The target is a halobacterial output domain-containing protein from Halobacteria, and the sequence used here may be just one domain of it. Its binding site combines strand, helix and loop surfaces, with aromatic side chains lying beside acidic ones.

Target: MASADDDTEAVVFESAFDPTDGPVSLRVVEAVATFYEVESTDIDPLYSVIDSDALDALFDPSRTGRRLKGVVTFQYENVAVSVNGDGTIRLSDPA

Starting antibody Fv: VH: EVQLQESGPSLVKPSQTLSLTCSVTGDSVTSGFWNWIRKFPGNKLEYMGYIPNEGSTRYNPSLESRISITRDTSKNQYYLQLNSVTTEDTATYFCARIGIRSSSVYWGQGTTLTVSS VL: QAVVTQESALTTSPGETVTLTCRSSTGAVTTGNYANWVQEKPDHLFTGLIGGTSNRVPGVPARFSGSLIGDKAALTITGAQTEDEAIYFCALWYSFLWVFGGGTKLTVL

Computed backbone of the complex, before any changes:
Amino acid sequence: MASADDDTEAVVFESAFDPTDGPVSLRVVEAVATFYEVESTDIDPLYSVIDSDALDALFDPSRTGRRLKGVVTFQYENVAVSVNGDGTIRLSDPA
Amino acid sequence: EVQLQESGPSLVKPSQTLSLTCSVTGDSVTSGFWNWIRKFPGNKLEYMGYIPNEGSTRYNPSLESRISITRDTSKNQYYLQLNSVTTEDTATYFCARIGIRSSSVYWGQGTTLTVSS
Amino acid sequence: QAVVTQESALTTSPGETVTLTCRSSTGAVTTGNYANWVQEKPDHLFTGLIGGTSNRVPGVPARFSGSLIGDKAALTITGAQTEDEAIYFCALWYSFLWVFGGGTKLTVL
Repeated sequence: MASADDDTEAVVFESAFDPTDGPVSLRVVEAVATFYEVESTDIDPLYSVIDSDALDALFDPSRTGRRLKGVVTFQYENVAVSVNGDGTIRLSDPA
Repeated sequence: EVQLQESGPSLVKPSQTLSLTCSVTGDSVTSGFWNWIRKFPGNKLEYMGYIPNEGSTRYNPSLESRISITRDTSKNQYYLQLNSVTTEDTATYFCARIGIRSSSVYWGQGTTLTVSS
Repeated sequence: QAVVTQESALTTSPGETVTLTCRSSTGAVTTGNYANWVQEKPDHLFTGLIGGTSNRVPGVPARFSGSLIGDKAALTITGAQTEDEAIYFCALWYSFLWVFGGGTKLTVL
């Protein structure tokens, strides 16, 4: 039995974000709301599950002056959210 | 207000590829989740998969090796392709918009497709 | 794979309240399964009734309501009418895919 290629089959929704175009925490909420076809006000605020200010600071190019390589992953609204330094937000099945 | 209409052949031979079109009015195929569902003789429904506004298509695992869902935004249409059909694929095929948490639930009229020699 | 189970048939009378249920093989149905209800009338006429457990589709009569009752999703018709004679399907959301129940044939006599 050969090993499966796991990385390409976990993602069920993705969107792009421009880190210069406002806080990434807002883009995460918008991506989840779009996925579920509800208004952003109909889902729990992001700060209920992670430090959204810390997330915003990490991806704010004007503040970091550092590498934006890597991925931040967390559970939110019954999806696994990944925010990638390359400017993508991906939603996948929670483990 | 959103309306969906399936079109395509009514008869396909075994081993061929089934191709169906869903024409959408009242909203853009780039907005929401656009689904294919089929109803077998004997009234059993099978969810086939969707194409979202963004991101990757998602398919029922039982069909994943044979199914493709695509869209053409200029025509406001999305499509079902099912390869290597057998008589077990005989069904009425529906396109539908089905919101996950919302009341956005609209079905097409269905198109019956028979797989027969 | 999850199995969704519905009553195969129910009979009611005009003016009566009837409740159709939708059970999951994986455990209790929760709001995270986003129960979806559709009505099928002859010649494959499917009309969405309820999405997201309890959200009535615009234009659907107020006598239709969706809820969770115990460990199941439920569609309640309060004051059934003869035109409500139809097959009712539920669908539950699992792992980013829908799974349909077998449908309930409702007879209104």

Structures and binding effects alike are computed here, so none is an experimental finding. Antibody residues carry HC (heavy chain) or LC (light chain), and all others belong to the target. Numbering is sequential along each chain.

## Mutant 1: HC 52 and 58, LC 34

The mutant with HC p.Pro52Phe, HC p.Arg58Lys and LC p.Tyr34His, set against the starting design, is a stronger predicted binder, and all three mutations are kept. HC Phe52, in CDR-H2, rests against Phe13 and Phe35, where proline had no lasting contact. HC Lys58 gives up a faint touch on Val12, while LC His34 keeps Tyr36 but loses a hydrogen bond to Asn78. Aromatic packing may help, though its share cannot be separated.

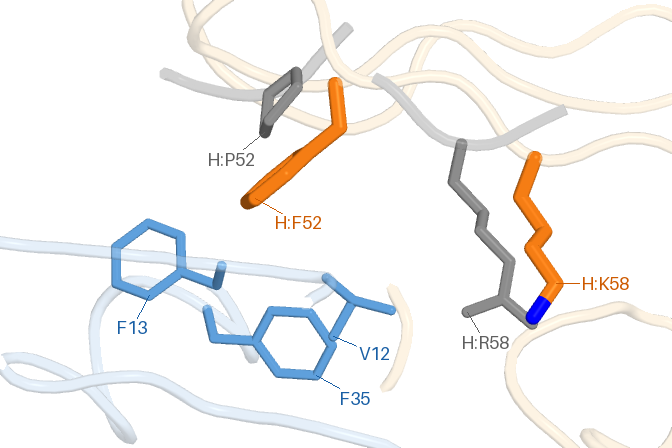
HC p.Pro52Phe and HC p.Arg58Lys beside Val12, Phe13 and Phe35, with old side chains gray, new ones orange and target residues blue. In every panel, a dashed line is a polar contact in that particular model; a bond that most other predictions lack is treated as absent in the text.

## Mutant 2: HC 100 and 102

Next come HC p.Ile100Val and HC p.Ser102Met in CDR-H3: predicted binding improves, and both carry forward. The smaller valine keeps isoleucine's contact with Tyr36 but, in this model, not Phe35. Methionine lies against Glu37, as serine did. These contacts do not explain the gain.

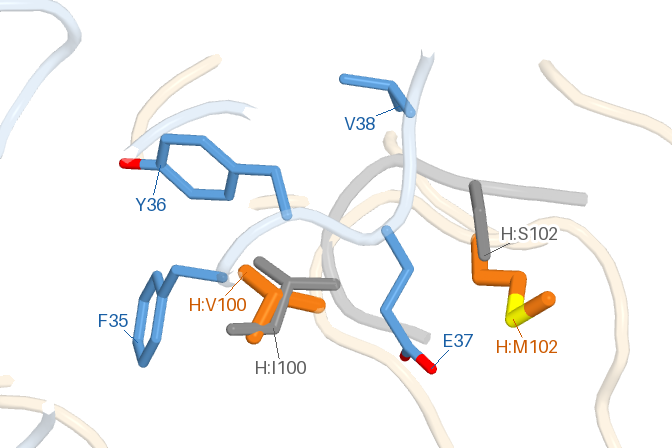
HC p.Ile100Val and HC p.Ser102Met with Phe35, Tyr36, Glu37 and Val38.

## Mutant 3: HC 32 and 52

With HC p.Gly32Ser and HC p.Phe52Tyr, the antibody is predicted to bind about as before, so neither is kept. Serine turns a marginal contact with Glu37 into a hydrogen bond, and tyrosine adds Val12 to the ring's partners, Phe13 and Phe35. Perhaps stripping water from the new hydroxyls offsets these contacts.

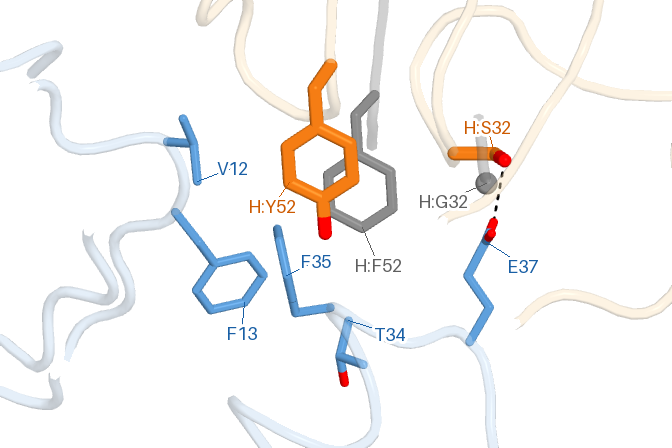
HC p.Phe52Tyr and HC p.Gly32Ser with Val12, Phe13, Phe35 and Glu37.

## Mutant 4: LC 31 and 96

Predicted affinity following LC p.Thr31Gly and LC p.Phe96Gly turns out far higher, making this the best design so far. LC Phe96, in CDR-L3, lay against Val12, Val79, Ser92 and Asp93; glycine only grazes Val12. LC Gly31 brushes Asn78, where threonine had no stable contact.

Elsewhere, LC Trp93 now meets Val12 and hydrogen bonds to Asp93, and HC Lys58 bonds to Glu9's backbone, although HC Phe52 loses Phe35. Removing bulk may let neighboring residues settle against the target.

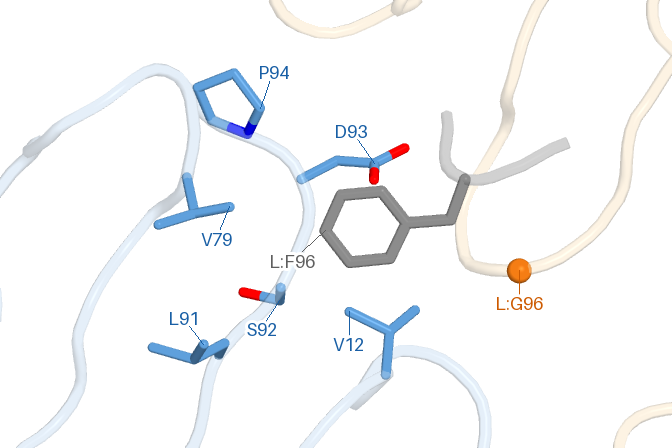
LC p.Phe96Gly with Val12, Val79, Ser92 and Asp93.

## Mutant 5: HC 58, LC 32 and 95

Combining HC p.Lys58Arg, LC p.Gly32Gln and LC p.Ser95Gly gives a far weaker predicted binder than the best design so far. Arginine loses lysine's hydrogen bonds to the Glu9 and Val11 backbone, and glycine loses serine's bonds to Asp93. LC Trp93 also lets go of Val12 and Asp93. A new bond from LC Gln32 to Asn78 and HC Phe52's return to Phe35 apparently cannot compensate. The mutant is discarded.

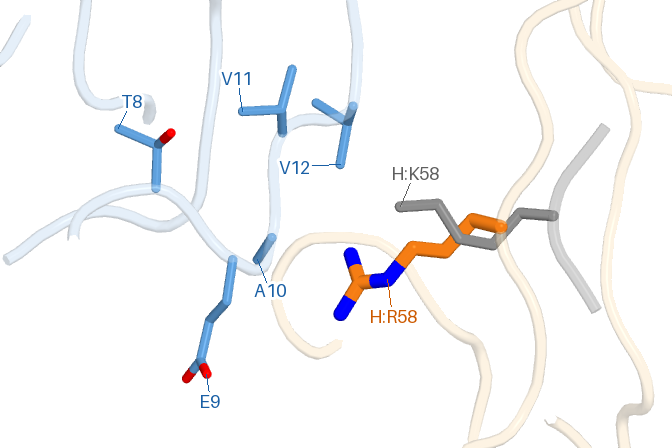
HC p.Lys58Arg with the target stretch from Thr8 to Val12.

## Mutant 6: HC 58, LC 93

Here the mutations are HC p.Lys58Arg and LC p.Trp93Asn: computed binding worsens sharply, and both are dropped. The mutant cannot be placed reliably, so its contacts are unknown. Lysine had bonded to the target backbone, while tryptophan covered Val12 and Phe35 and bonded to Asp93. Asparagine can donate a hydrogen bond but lacks that broad nonpolar face.

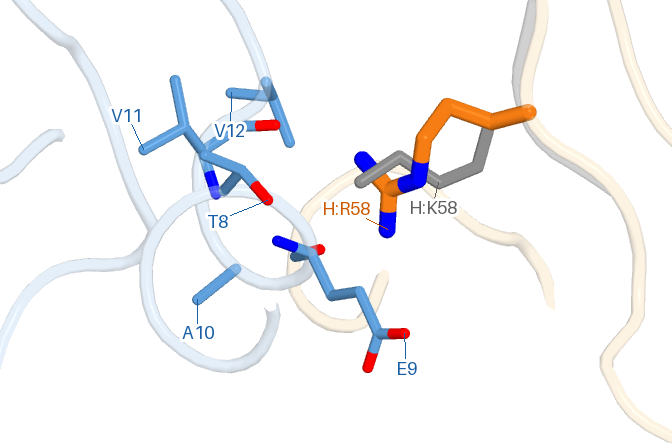
HC p.Lys58Arg, laid onto the earlier design's pose, with Glu9, Val11 and Val12.

## Mutant 7: HC 100, LC 57 and 95

Once HC p.Val100Phe, LC p.Val57Asn and LC p.Ser95Asn are introduced, the antibody is expected to bind far more loosely, so none stays. No trustworthy pose emerges. In the best design so far, HC Val100 sits against Phe35 and Tyr36, LC Ser95 bonds to Asp93, and LC Val57 has no regular partner. Crowding by the larger residues at HC 100 or LC 95 is one possibility.

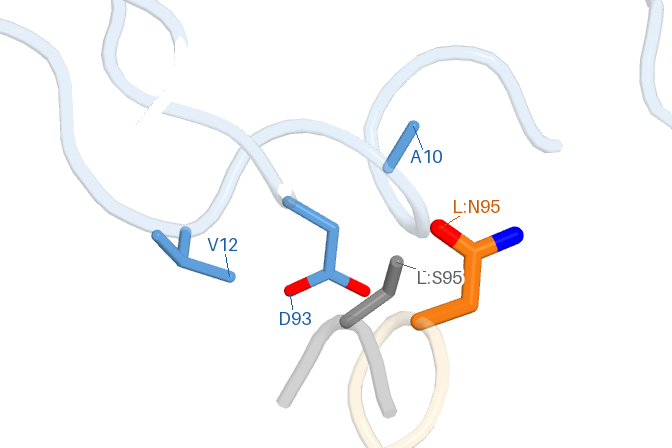
LC p.Ser95Asn with Ala10, Val12 and Asp93.

## Mutant 8: LC 93 and 96

Modelled affinity after LC p.Trp93Asp and LC p.Gly96Met is much lower, and the pair is rejected. Aspartate loses tryptophan's contacts with Val12, Phe35 and the target's Asp93, whose like charge may repel it. Methionine reaches Val12 and Phe35, and LC His34 gains a bond to Tyr36, but these seem poor substitutes for the indole ring.

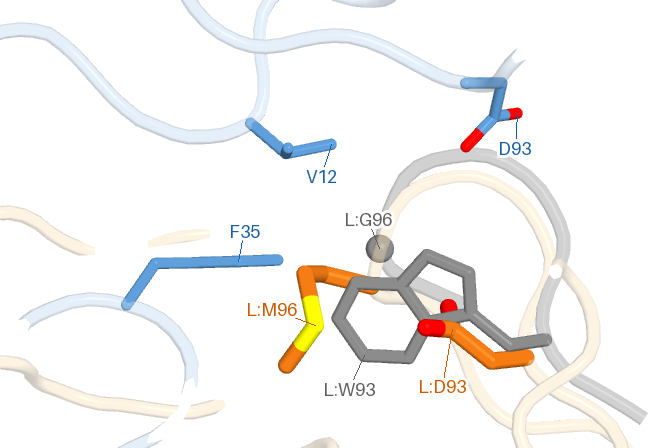
LC p.Trp93Asp and LC p.Gly96Met with target Val12, Phe35 and Asp93.

## Mutant 9: HC 52 and 58

The mutant carrying HC p.Phe52Ile and HC p.Lys58Arg is a much weaker predicted binder and is set aside. It replaces the ring against Phe13 and the lysine bonded to Glu9 and Val11, and its own pose is uncertain. Every return to arginine here has fared badly, though always alongside other mutations.

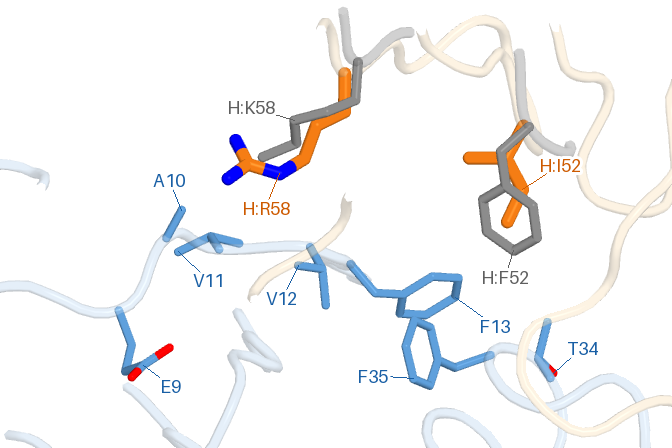
HC p.Lys58Arg and HC p.Phe52Ile with Glu9, Val11, Phe13 and Phe35.

## Mutant 10: HC 52 and 100

For HC p.Phe52Arg with HC p.Val100Ile, predicted binding worsens greatly, and neither is retained. Arginine still lies against Phe13 and adds a hydrogen bond to Val12's backbone. Isoleucine, like valine, contacts Phe35 and Tyr36. The contacts leave the drop unexplained, though burying a charge beside hydrophobic residues could be costly.

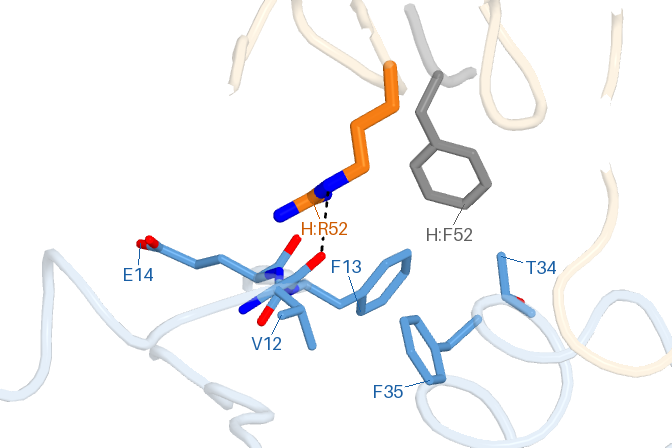
HC p.Phe52Arg with Val12, Phe13 and Phe35.

## Mutant 11: HC 53, LC 31

With HC p.Asn53Asp and LC p.Gly31Thr, the modelled antibody binds far more loosely, so both are discarded. HC 53 only skims Thr34 either way. The restored threonine bonds to Asn78 and HC Phe52 regains Phe35, but LC Trp93 loses Val12 and Asp93. Threonine may shift how the light chain sits, and extra negative charge may suit this acidic target poorly.

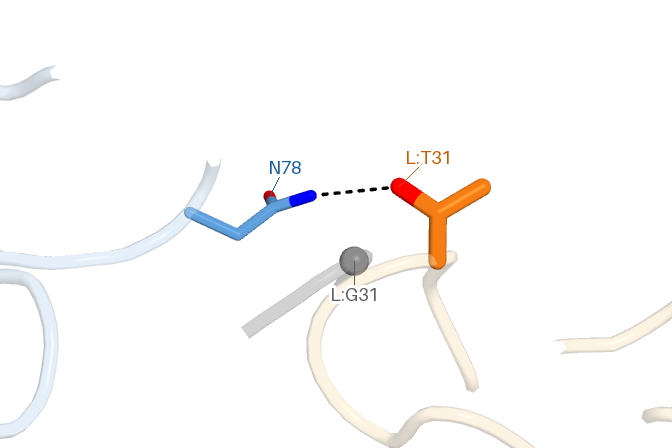
LC p.Gly31Thr with Asn78.

## Mutant 12: HC 102, LC 31

Computed affinity following HC p.Met102Ser and LC p.Gly31Thr turns out far lower, and neither reversion survives. Serine rests on Glu37, whereas methionine was grazing Tyr36. Threonine, like glycine, only brushes Asn78. Again LC Trp93 loses Val12 and Asp93, which suggests that the shared threonine is responsible, though it is never tested alone.

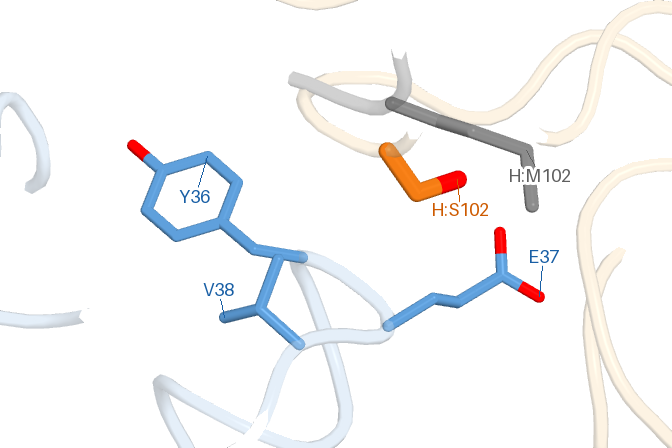
HC p.Met102Ser with Tyr36, Glu37 and Val38.

## Mutant 13: HC 58, LC 95

Against the best design so far, HC p.Lys58His with LC p.Ser95Tyr makes a weaker predicted binder, which is not kept. Histidine, shorter than lysine, loses the backbone bonds and scarcely reaches Glu9. Tyrosine leans on Ala10 and Asp93 and preserves the main-chain bond to Asp93, but serine's side-chain bond is gone. Added packing apparently does not repay the lost hydrogen bonds.

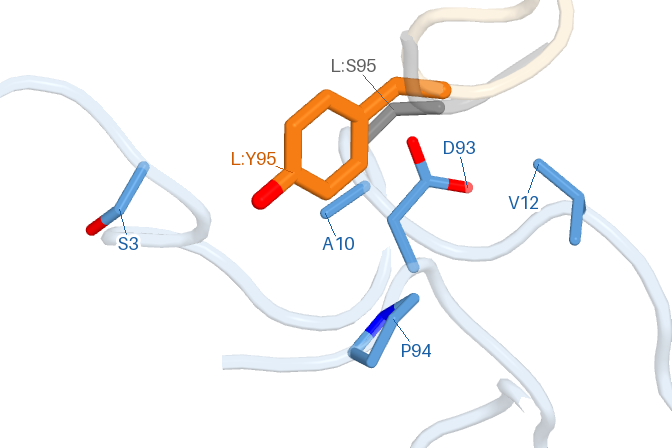
LC p.Ser95Tyr with Ala10, Val12, Asp93 and Pro94.

## Mutant 14: HC 100 and 102, LC 34

Now consider HC p.Val100Ile, HC p.Met102Gly and LC p.His34Tyr: predicted binding worsens, and all are dropped. Isoleucine keeps Phe35 and Tyr36, while glycine loses methionine's light touch on Tyr36. Tyrosine contacts Asn78 as well as Tyr36, hydrogen bonding to both, and HC Ser103 bonds to Glu37's backbone. These richer contacts do not account for the decline; glycine might make CDR-H3 too flexible.

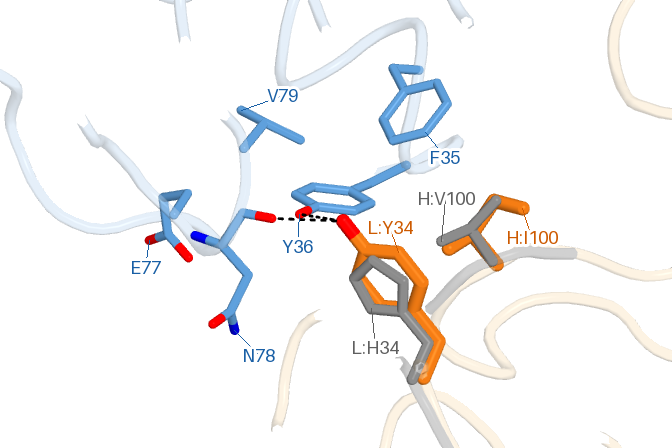
LC p.His34Tyr and HC p.Val100Ile with Phe35, Tyr36 and Asn78.

## Mutant 15: HC 50, LC 95

Once it carries HC p.Tyr50Asn and LC p.Ser95Lys, the antibody is predicted to bind more loosely, so neither carries forward. Asparagine loses tyrosine's slight contact with Val12. Lysine keeps the main-chain bond to Asp93 but lies against Ala10, forming no salt bridge. Serine's short hydroxyl may simply be better placed for Asp93 than a long, charged side chain.

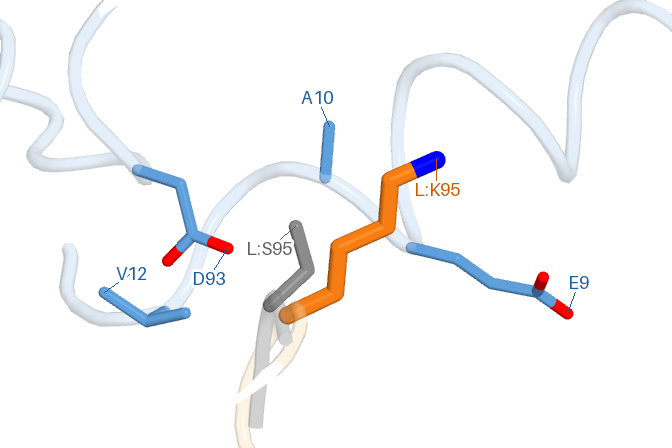
LC p.Ser95Lys with Glu9, Ala10, Val12 and Asp93.

## Mutant 16: HC 33, LC 94

Expected affinity after HC p.Phe33Gln and LC p.Tyr94Phe is much lower, and the mutant is rejected. Its binding pose is unresolved. HC Phe33, in CDR-H1, had pressed against Phe35, whereas LC Tyr94 hardly met Asp93. Trading the ring for a polar amide therefore seems the likelier cause.

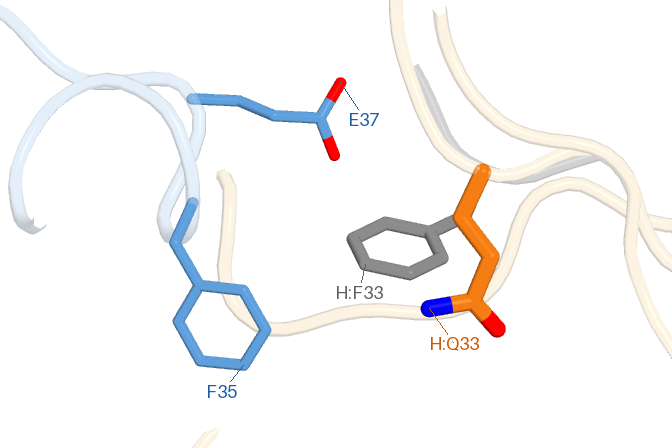
HC p.Phe33Gln, overlaid on the earlier design's pose, with Phe35 and Glu37.

## Mutant 17: HC 58 and 101

The mutant with HC p.Lys58Tyr and HC p.Arg101Val is a far weaker predicted binder and is not adopted. No dependable pose shows its contacts. Lysine had bonded to the Glu9 and Val11 backbone, while arginine lay against Tyr36 and formed a salt bridge with Glu77. Removing both positive charges plausibly hurts against so acidic a surface.

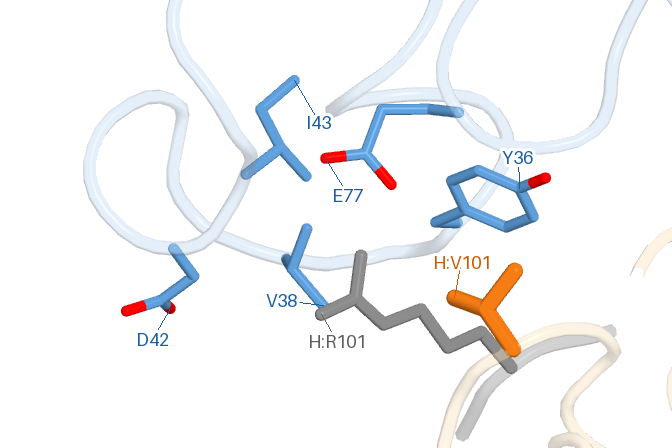
HC p.Arg101Val, placed on the earlier design's pose, with Tyr36, Val38 and Glu77.

## Mutant 18: HC 101, LC 34

With HC p.Arg101Tyr and LC p.His34Phe, computed binding worsens severely, and neither is kept. Both original residues contacted Tyr36, but the mutant's placement is too uncertain to interpret. The new rings could in principle pack there, yet tyrosine cannot replace arginine's salt bridge to Glu77.

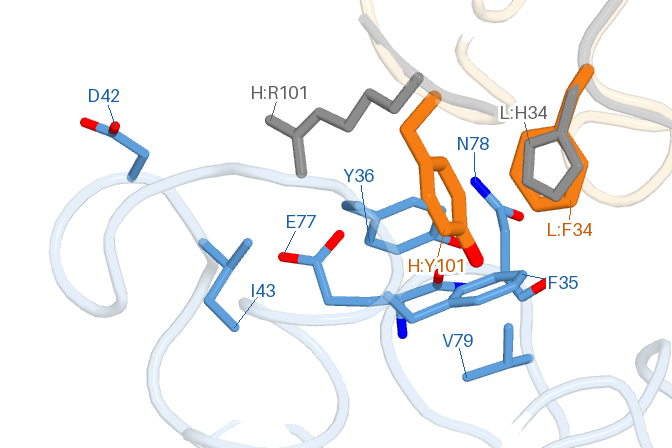
HC p.Arg101Tyr and LC p.His34Phe, laid onto the earlier design's pose, with Tyr36, Glu77 and Asn78.

## What the predictions favor

The best design overall is mutant 4, with a confidently modelled interface and far better predicted binding than the start. It carries HC p.Pro52Phe, HC p.Arg58Lys, HC p.Ile100Val, HC p.Ser102Met, LC p.Thr31Gly, LC p.Tyr34His and LC p.Phe96Gly.

Final design: VH: EVQLQESGPSLVKPSQTLSLTCSVTGDSVTSGFWNWIRKFPGNKLEYMGYIFNEGSTKYNPSLESRISITRDTSKNQYYLQLNSVTTEDTATYFCARIGVRMSSVYWGQGTTLTVSS VL: QAVVTQESALTTSPGETVTLTCRSSTGAVTGGNHANWVQEKPDHLFTGLIGGTSNRVPGVPARFSGSLIGDKAALTITGAQTEDEAIYFCALWYSGLWVFGGGTKLTVL

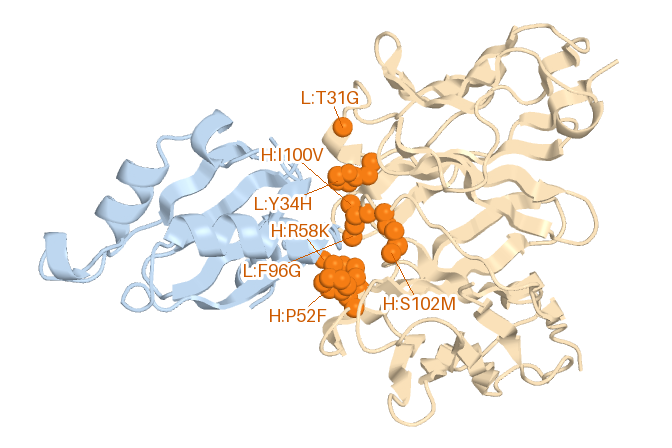
The whole final complex, with the target pale blue, the antibody pale orange and side chains that differ from the start as orange spheres.

Because mutations always came in groups, preferences at single positions are inferences. The predictions favor covering the target's hydrophobic patch with rings and one compact aliphatic side chain: HC Phe33 on Phe35, HC Phe52 (or possibly tyrosine) on Phe13, LC His34 on Tyr36, LC Trp93 on Val12 and Phe35, and HC Val100 on Phe35 and Tyr36.

Around that patch, they favor well-placed polar partners. HC Arg97 and HC Arg101 form salt bridges with Glu37 and Glu77 respectively, HC Lys58 bonds to the Glu9 and Val11 backbone, and LC Trp93 and LC Ser95 hydrogen bond to Asp93.

Glycines at LC 31 and LC 96 appear to leave room for this arrangement. The predictions argue against adding bulk there, putting charge at HC 52 or LC 93, or replacing HC Lys58, HC Arg101 or LC Ser95, even when the mutant gains other contacts.